# Mutational analysis of a nanobody against a DUF5675 domain-containing protein

The starting design is a 115-residue nanobody modelled against surface loops of a DUF5675 domain-containing protein. All structures and binding outcomes here are computational estimates, and none has been measured.

Target sequence: MKRFELKRRYFPHGTYSTLHREDGSQVCVMVERAWKNNAQGESCITEGTYTMYPHKSPKFGECYALEAKALGVTRYGPSLRSHILIHKANYPSQLQGCLAPGVDFGFVGDEWAVVNSTAAFNALMRELGGEPASLTIVKD

Starting nanobody: QLQLVESGGGLVQAGGSMRLSCAASRNVVDFDVGWHRQAPGKQRELVAKIYKDGTYYADSVKGRFTISRDNTKNTVYLQMNSLKVEDTAVYYCAAFDTEEFEYYWGQGTQVTVSS

Predicted starting complex, target first:
């Protein structure tokens, strides 16, 4: 099972991160919602270790879903958080607690964002190869 | 589009009971529907949620609150028993459309628990 680390930086308007392989090399950057006390639909999820599962979403198609029962996150519920996906997006308002990869940070209008999310997402999907993986989320 | 309208809030003495209703403008059988609350100066928190195949309750309300649904009336209920002053908040109904990946919120109903 491949192991990844997400190193988060927290801001009032969003959470901006770098994703790293086990050897420390960077895969991509990511964007999430700001921390809002783990509130559904509003907040990024808690720090900790999750399993990333290959997933098929009616809206987003092939993607990945996060699960850590001990942290209150399951793919479908019942749990405090559910349906936490990695999918294509650029900035926090497009996310409802999910994670979006990008090639780099940038701006869409005045919004601090990730750019080239489709390219980063496709590269991440190829690297994962449809297999489960581990994701550890920490503060940078 | 989905509209949610809460009702049943009001003033109640500690130890009392109250039932909240959340009327949906259409069928929500495929939605995860829940109740959230927000006390003054605090963040909104999940209280209870009903999924297709189960329920979730926050630790602070387990054993006292029961969520249920009547799909023939497009309505979700929150039965609140053994109410405490700490349960005082605005209670919001929220529904998550798992297919369109959209959250919908009601406007809230005030619950005030007096000692």

Numbering is sequential along each chain, and residues belong to the nanobody unless marked as the target's. In CDR3, F96 and T98 rest against target H83, while F101 sits among target F60, H83, L85 and C98. In CDR2, K49 hydrogen-bonds to target Q40, and Y51 and Y56 cover the target loop from Y76 to L80. This design is the current lead until a variant outperforms it.

## Trial 1: F96I

F96I underperforms the current lead by a wide margin in silico. The original ring lies against target H83, and branched isoleucine may replace that flat surface poorly. The variant cannot be placed reliably, so its contacts are unknown.

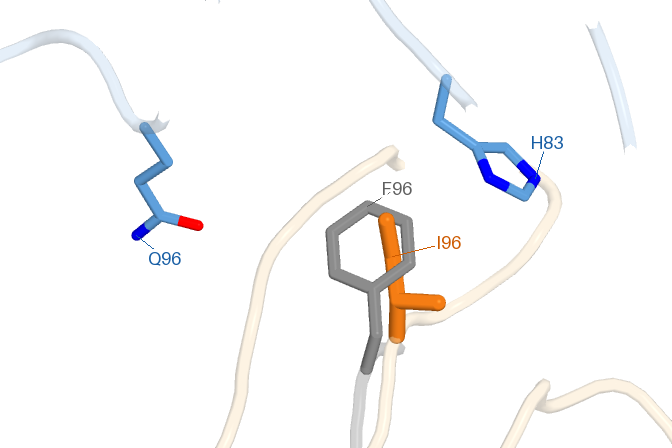
F96I beside target H83 and Q96, with the old side chain gray, the new one orange and target residues blue. The close-ups each come from a single predicted structure, whose polar contacts are dashed; the discussion ignores those that don't recur across predictions.

## Trial 2: E100D

E100D in CDR3 is computed to be unfavorable. E100 hydrogen-bonds to target K59 through its backbone, and aspartate keeps both backbone and charge. With no dependable pose for the variant, the contacts do not explain the decline.

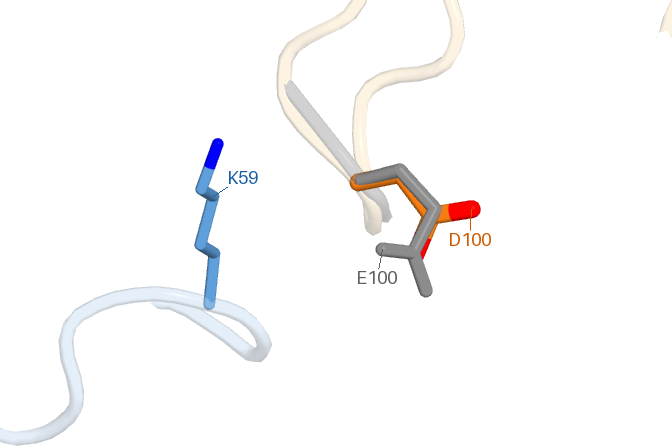
E100D near target K59.

## Trial 3: D32N, Y51I, Y56K and Y103S

Together, D32N, Y51I, Y56K and Y103S strongly underperform in silico. D32 in CDR1 only grazes the target, but Y51 and Y56 cover the loop around target S79, and Y103 meets target G41 and Q96. No clear binding mode emerges. Losing three aromatic rings is a plausible cause, although no mutation is isolated.

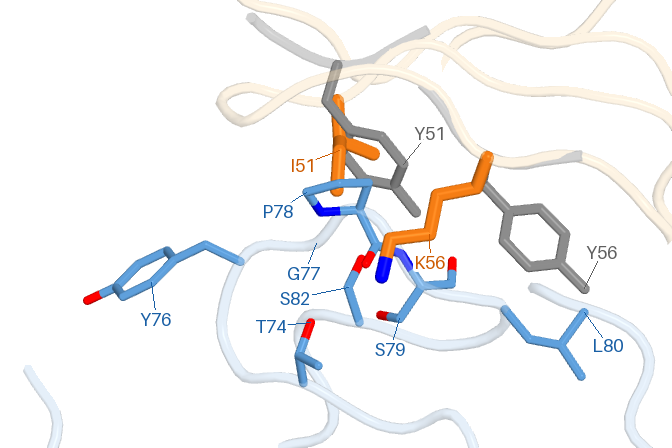
Y51I and Y56K overlaid on the earlier pose, near target Y76, P78, S79 and L80.

## Trial 4: F96L

The computed effect of F96L is strongly unfavorable. Leucine preserves the hydrophobic character of the ring that meets target H83, yet gives no reliable pose. Hydrophobicity alone appears insufficient here.

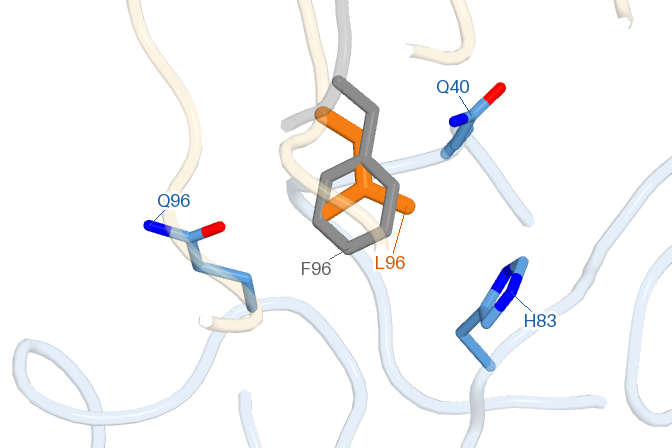
F96L with target Q40, H83 and Q96.

## Trial 5: F96T

In silico, F96T greatly underperforms the current lead. Small, polar threonine probably cannot cover target H83 as phenylalanine does, although the variant's placement is uncertain.

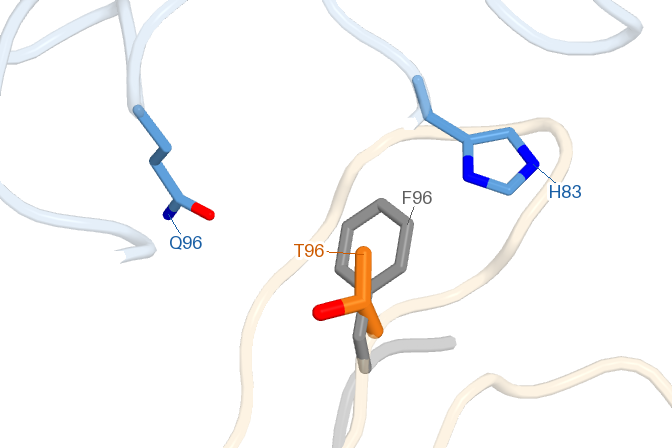
F96T beside target H83 and Q96.

## Trial 6: T98R

T98R is computed to be unfavorable. Threonine lies against target H83, where a long, charged arginine may be hard to accommodate. The model does not settle the new contacts.

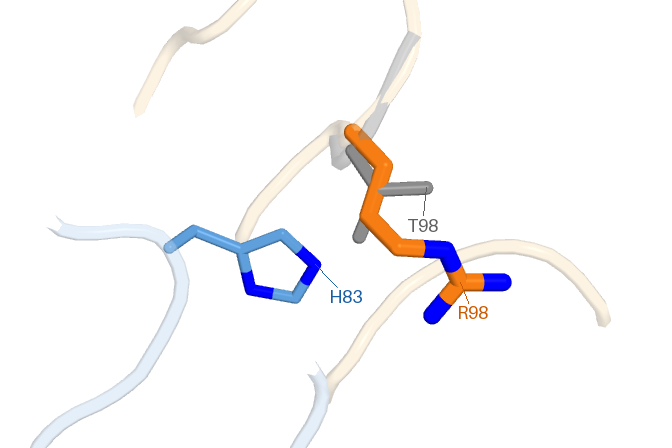
T98R next to target H83.

## Trial 7: V28I, K52R, G54T and F96K

The combination of V28I, K52R, G54T and F96K underperforms severely in silico. V28 in CDR1 and K52 in CDR2 make no consistent target contact, and G54 only brushes target P78. The variant has no trustworthy pose. Losing the ring against target H83 could account for this, given the earlier trials, but the other mutations may contribute.

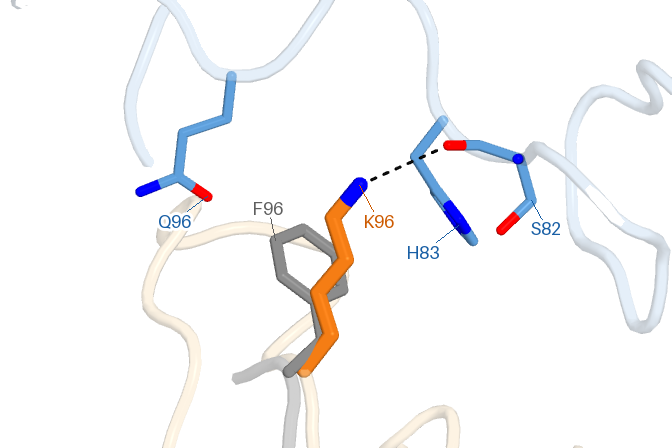
F96K with target S82, H83 and Q96.

## Trial 8: T98F

T98F underperforms in silico. An aromatic ring replaces the threonine against target H83, and the pose becomes uncertain. Since arginine also fares worse, this position may have room only for a compact side chain.

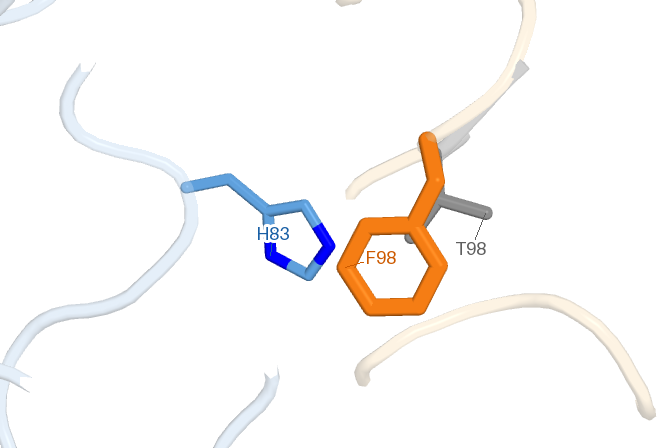
T98F next to target H83.

## Trial 9: D32E, F96Y, E99Q and Y103N

As a set, D32E, F96Y, E99Q and Y103N are computed to be favorable, and all four enter the current lead. Where D32 skims target S82 and H83, the longer E32 hydrogen-bonds to that serine. Residue 96 shifts from target H83 to target Q40 and G41. N103 trades tyrosine's packing against target G41 and Q96 for a hydrogen bond to the backbone of target Q40. Q99 touches target P58 more lightly than E99 does.

Elsewhere, K49 exchanges its bond to target Q40 for bonds to the backbone of target S79 and L80. Y56 gains target P78, while Y51 loses its contact with target G77 and its bond to target S79. The new hydrogen bonds may drive the gain, but no single mutation can be credited.

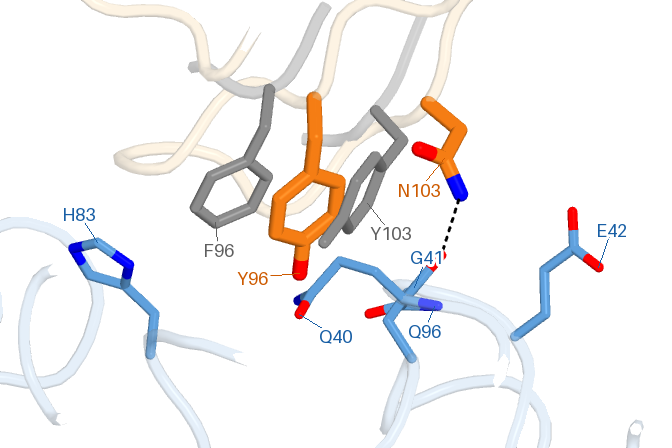
Y103N and F96Y among target Q40, G41, E42, H83 and Q96.

## Trial 10: Y96F

The reversion Y96F outperforms the current lead in silico and is carried forward. Phenylalanine keeps the contacts with target Q40 and G41 and recovers target H83. E32 adds a hydrogen bond to the backbone of target S79, and framework W105 adds one to target E42, while F101 loses contact with target K59. The previous gain thus appears to come despite F96Y.

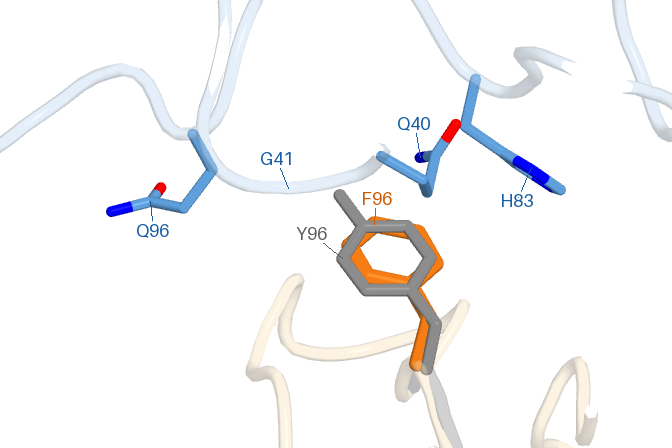
Y96F with target Q40, G41, H83 and Q96.

## Trial 11: K49N

K49N is computed to be highly unfavorable. Lysine donates hydrogen bonds to the backbone of target S79 and L80. Shorter, neutral asparagine probably cannot reach both, though no reliable pose confirms this.

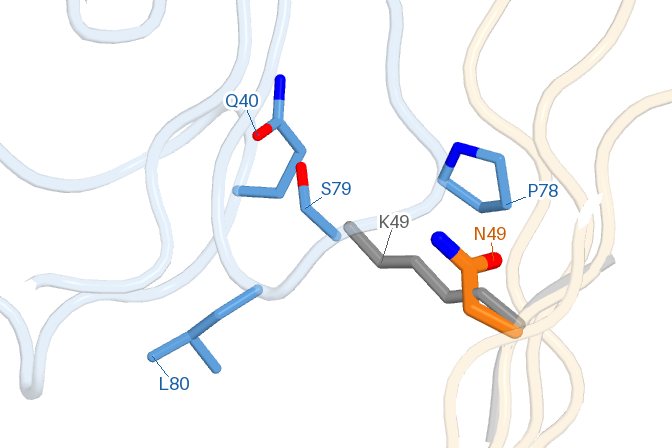
K49N overlaid on the earlier pose, near target Q40, P78, S79 and L80.

## Trial 12: G54E, Q99L, F101L and N103P

A variant carrying G54E, Q99L, F101L and N103P heavily underperforms in silico. G54 and Q99 are peripheral, whereas F101 nestles among target F60, H83, L85 and C98, and N103 bonds to target Q40. Leucine removes the ring at 101, and proline removes a polar side chain while constraining CDR3. The pose is unresolved and these effects cannot be separated.

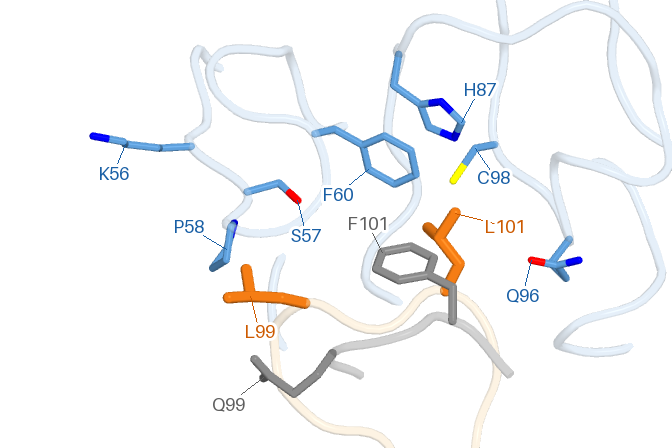
F101L and Q99L near target P58, F60, H87 and C98.

## Trial 13: Y56V

Y56V has a strongly unfavorable computed effect. Valine retains target P78 and S79 but loses target L80, as does framework L46. E32 also loses its packing against target P78 and its bond to target S79. The larger tyrosine may help seat this whole target loop.

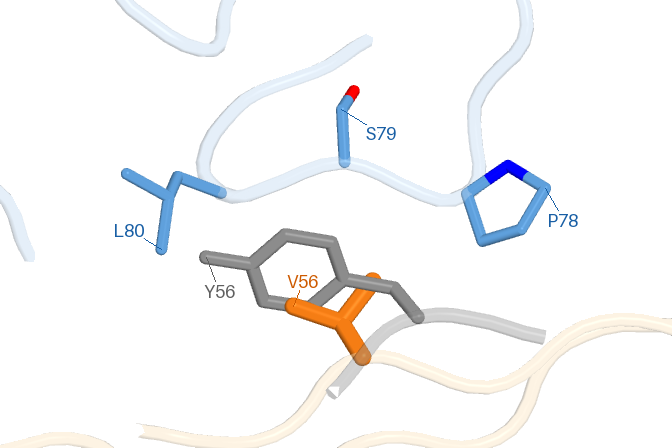
Y56V against target P78, S79 and L80.

## Trial 14: F101H

F101H outperforms in silico and joins the current lead. Histidine keeps phenylalanine's contacts with target F60, H83, L85 and C98 and adds target K59. Nearby, Q99 settles against target P58, and E102 forms a salt bridge with target K59. A polar ring may suit a site where hydrophobic residues border a charged one.

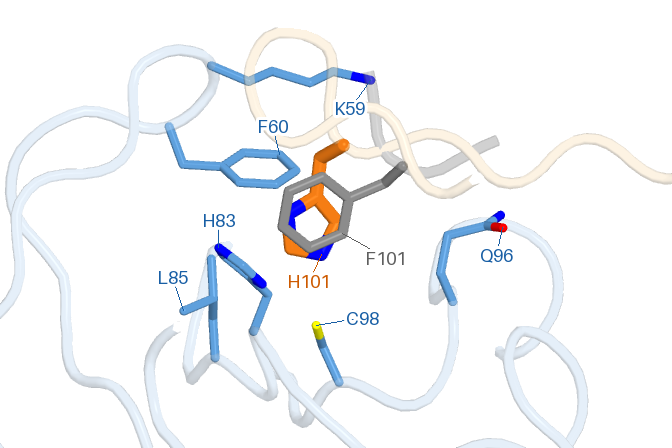
F101H among target K59, F60, H83, L85 and C98.

## Trial 15: F96Y

On its own, F96Y is computed to be strongly unfavorable. The ring leaves target H83 for target Q40 and G41, and the salt bridge between E102 and target K59 disappears. As trial 10 also suggests, the added hydroxyl seems to displace the ring from its preferred position.

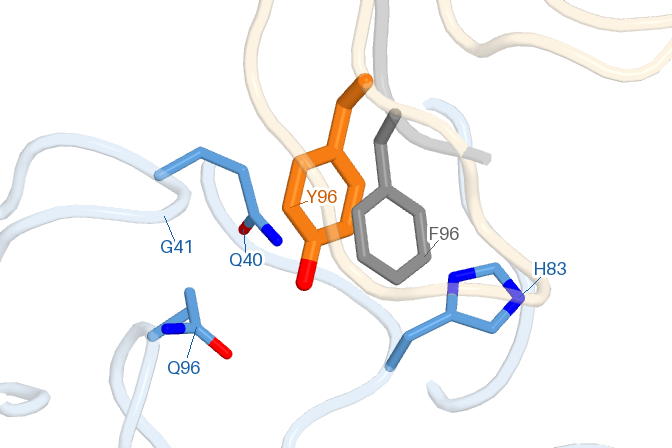
F96Y with target Q40, G41, H83 and Q96.

## Trial 16: E32Y, K49H, T55I and H101D

Combining E32Y, K49H, T55I and H101D gives a variant that greatly underperforms in silico. T55 scarcely meets target P78, but E32 and K49 both bond to the backbone of target S79, and H101 lies against target F60 and L85. No dependable pose results. Disrupted hydrogen bonds or a carboxylate among hydrophobic residues could each be responsible.

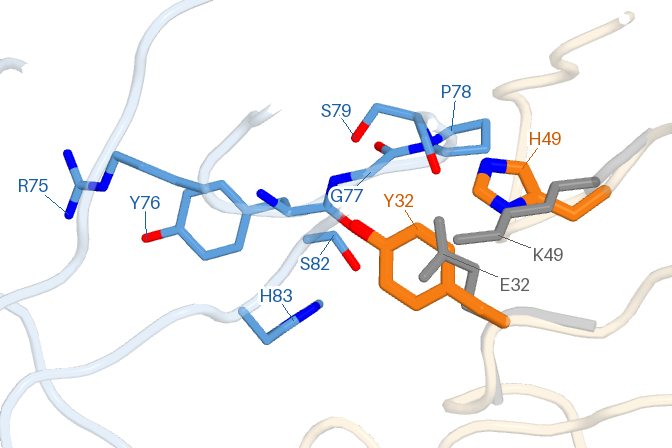
E32Y and K49H overlaid on the earlier pose, near target P78, S79, S82 and H83.

## Trial 17: I50R, Y51F, T55R and H101L

I50R, Y51F, T55R and H101L are jointly computed to be highly unfavorable. Residue 50 still makes no steady contact, and residue 55 remains marginal. F51 keeps target P78 but exchanges target Y76 for target G77 and S79. L101 retains only target F60 and L85. E32 gains a hydrogen bond to target H83 but loses target P78, and both E32 and K49 lose their bonds to target S79. These losses may explain the decline, without singling out one mutation.

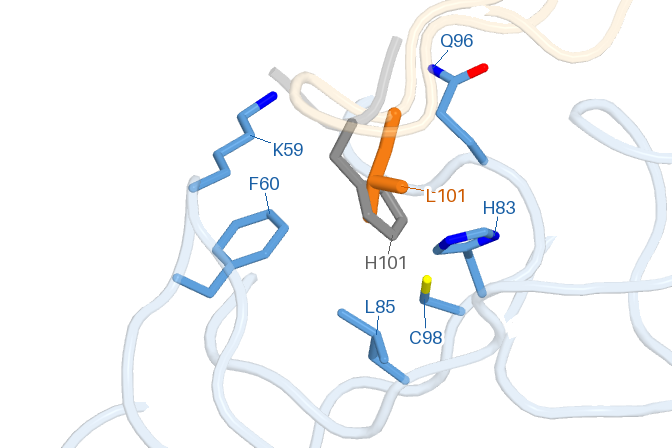
H101L among target K59, F60, H83, L85 and C98.

## Final design: D32E, E99Q, F101H and Y103N

The best design is the lead from trial 14, which far outperforms the starting nanobody in silico and has a confidently predicted interface.

Final sequence: QLQLVESGGGLVQAGGSMRLSCAASRNVVDFEVGWHRQAPGKQRELVAKIYKDGTYYADSVKGRFTISRDNTKNTVYLQMNSLKVEDTAVYYCAAFDTQEHENYWGQGTQVTVSS

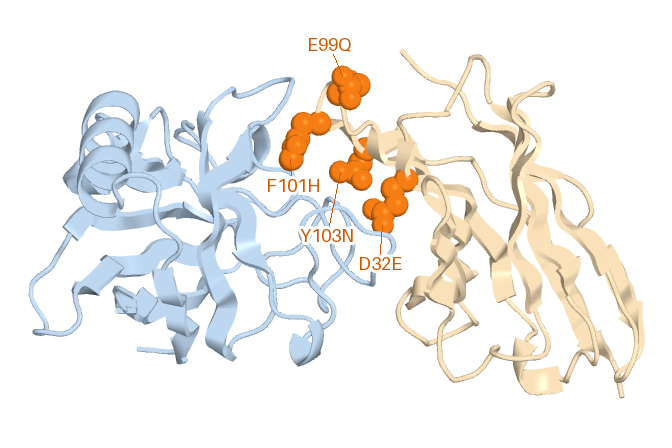
The final complex, with the target pale blue, the nanobody pale orange and the mutated side chains as orange spheres.

## What the predictions favor

In CDR3, the predictions favor flat rings around target H83. Phenylalanine is preferred at 96, and histidine at 101, where it also reaches target K59, F60, L85 and C98. They also favor compact threonine at 98 and glutamate over aspartate at 100. E102 pairs with target K59 in the model but is not varied.

Along the target loop from P78 to S82, the favored design combines long hydrogen-bonding side chains, E32 and K49, with the aromatic surfaces of Y51 and Y56. N103 adds hydrogen bonds to target Q40 and Q96. Single mutations support K49 and Y56, whereas evidence for E32, Y51, Q99 and N103 comes only from combinations.

The predictions argue against aliphatic or hydroxyl-bearing replacements at 96, bulky residues at 98, and shorter side chains at 49 or 56. Leucine and aspartate at 101 are also suspect, although they appear only alongside other mutations.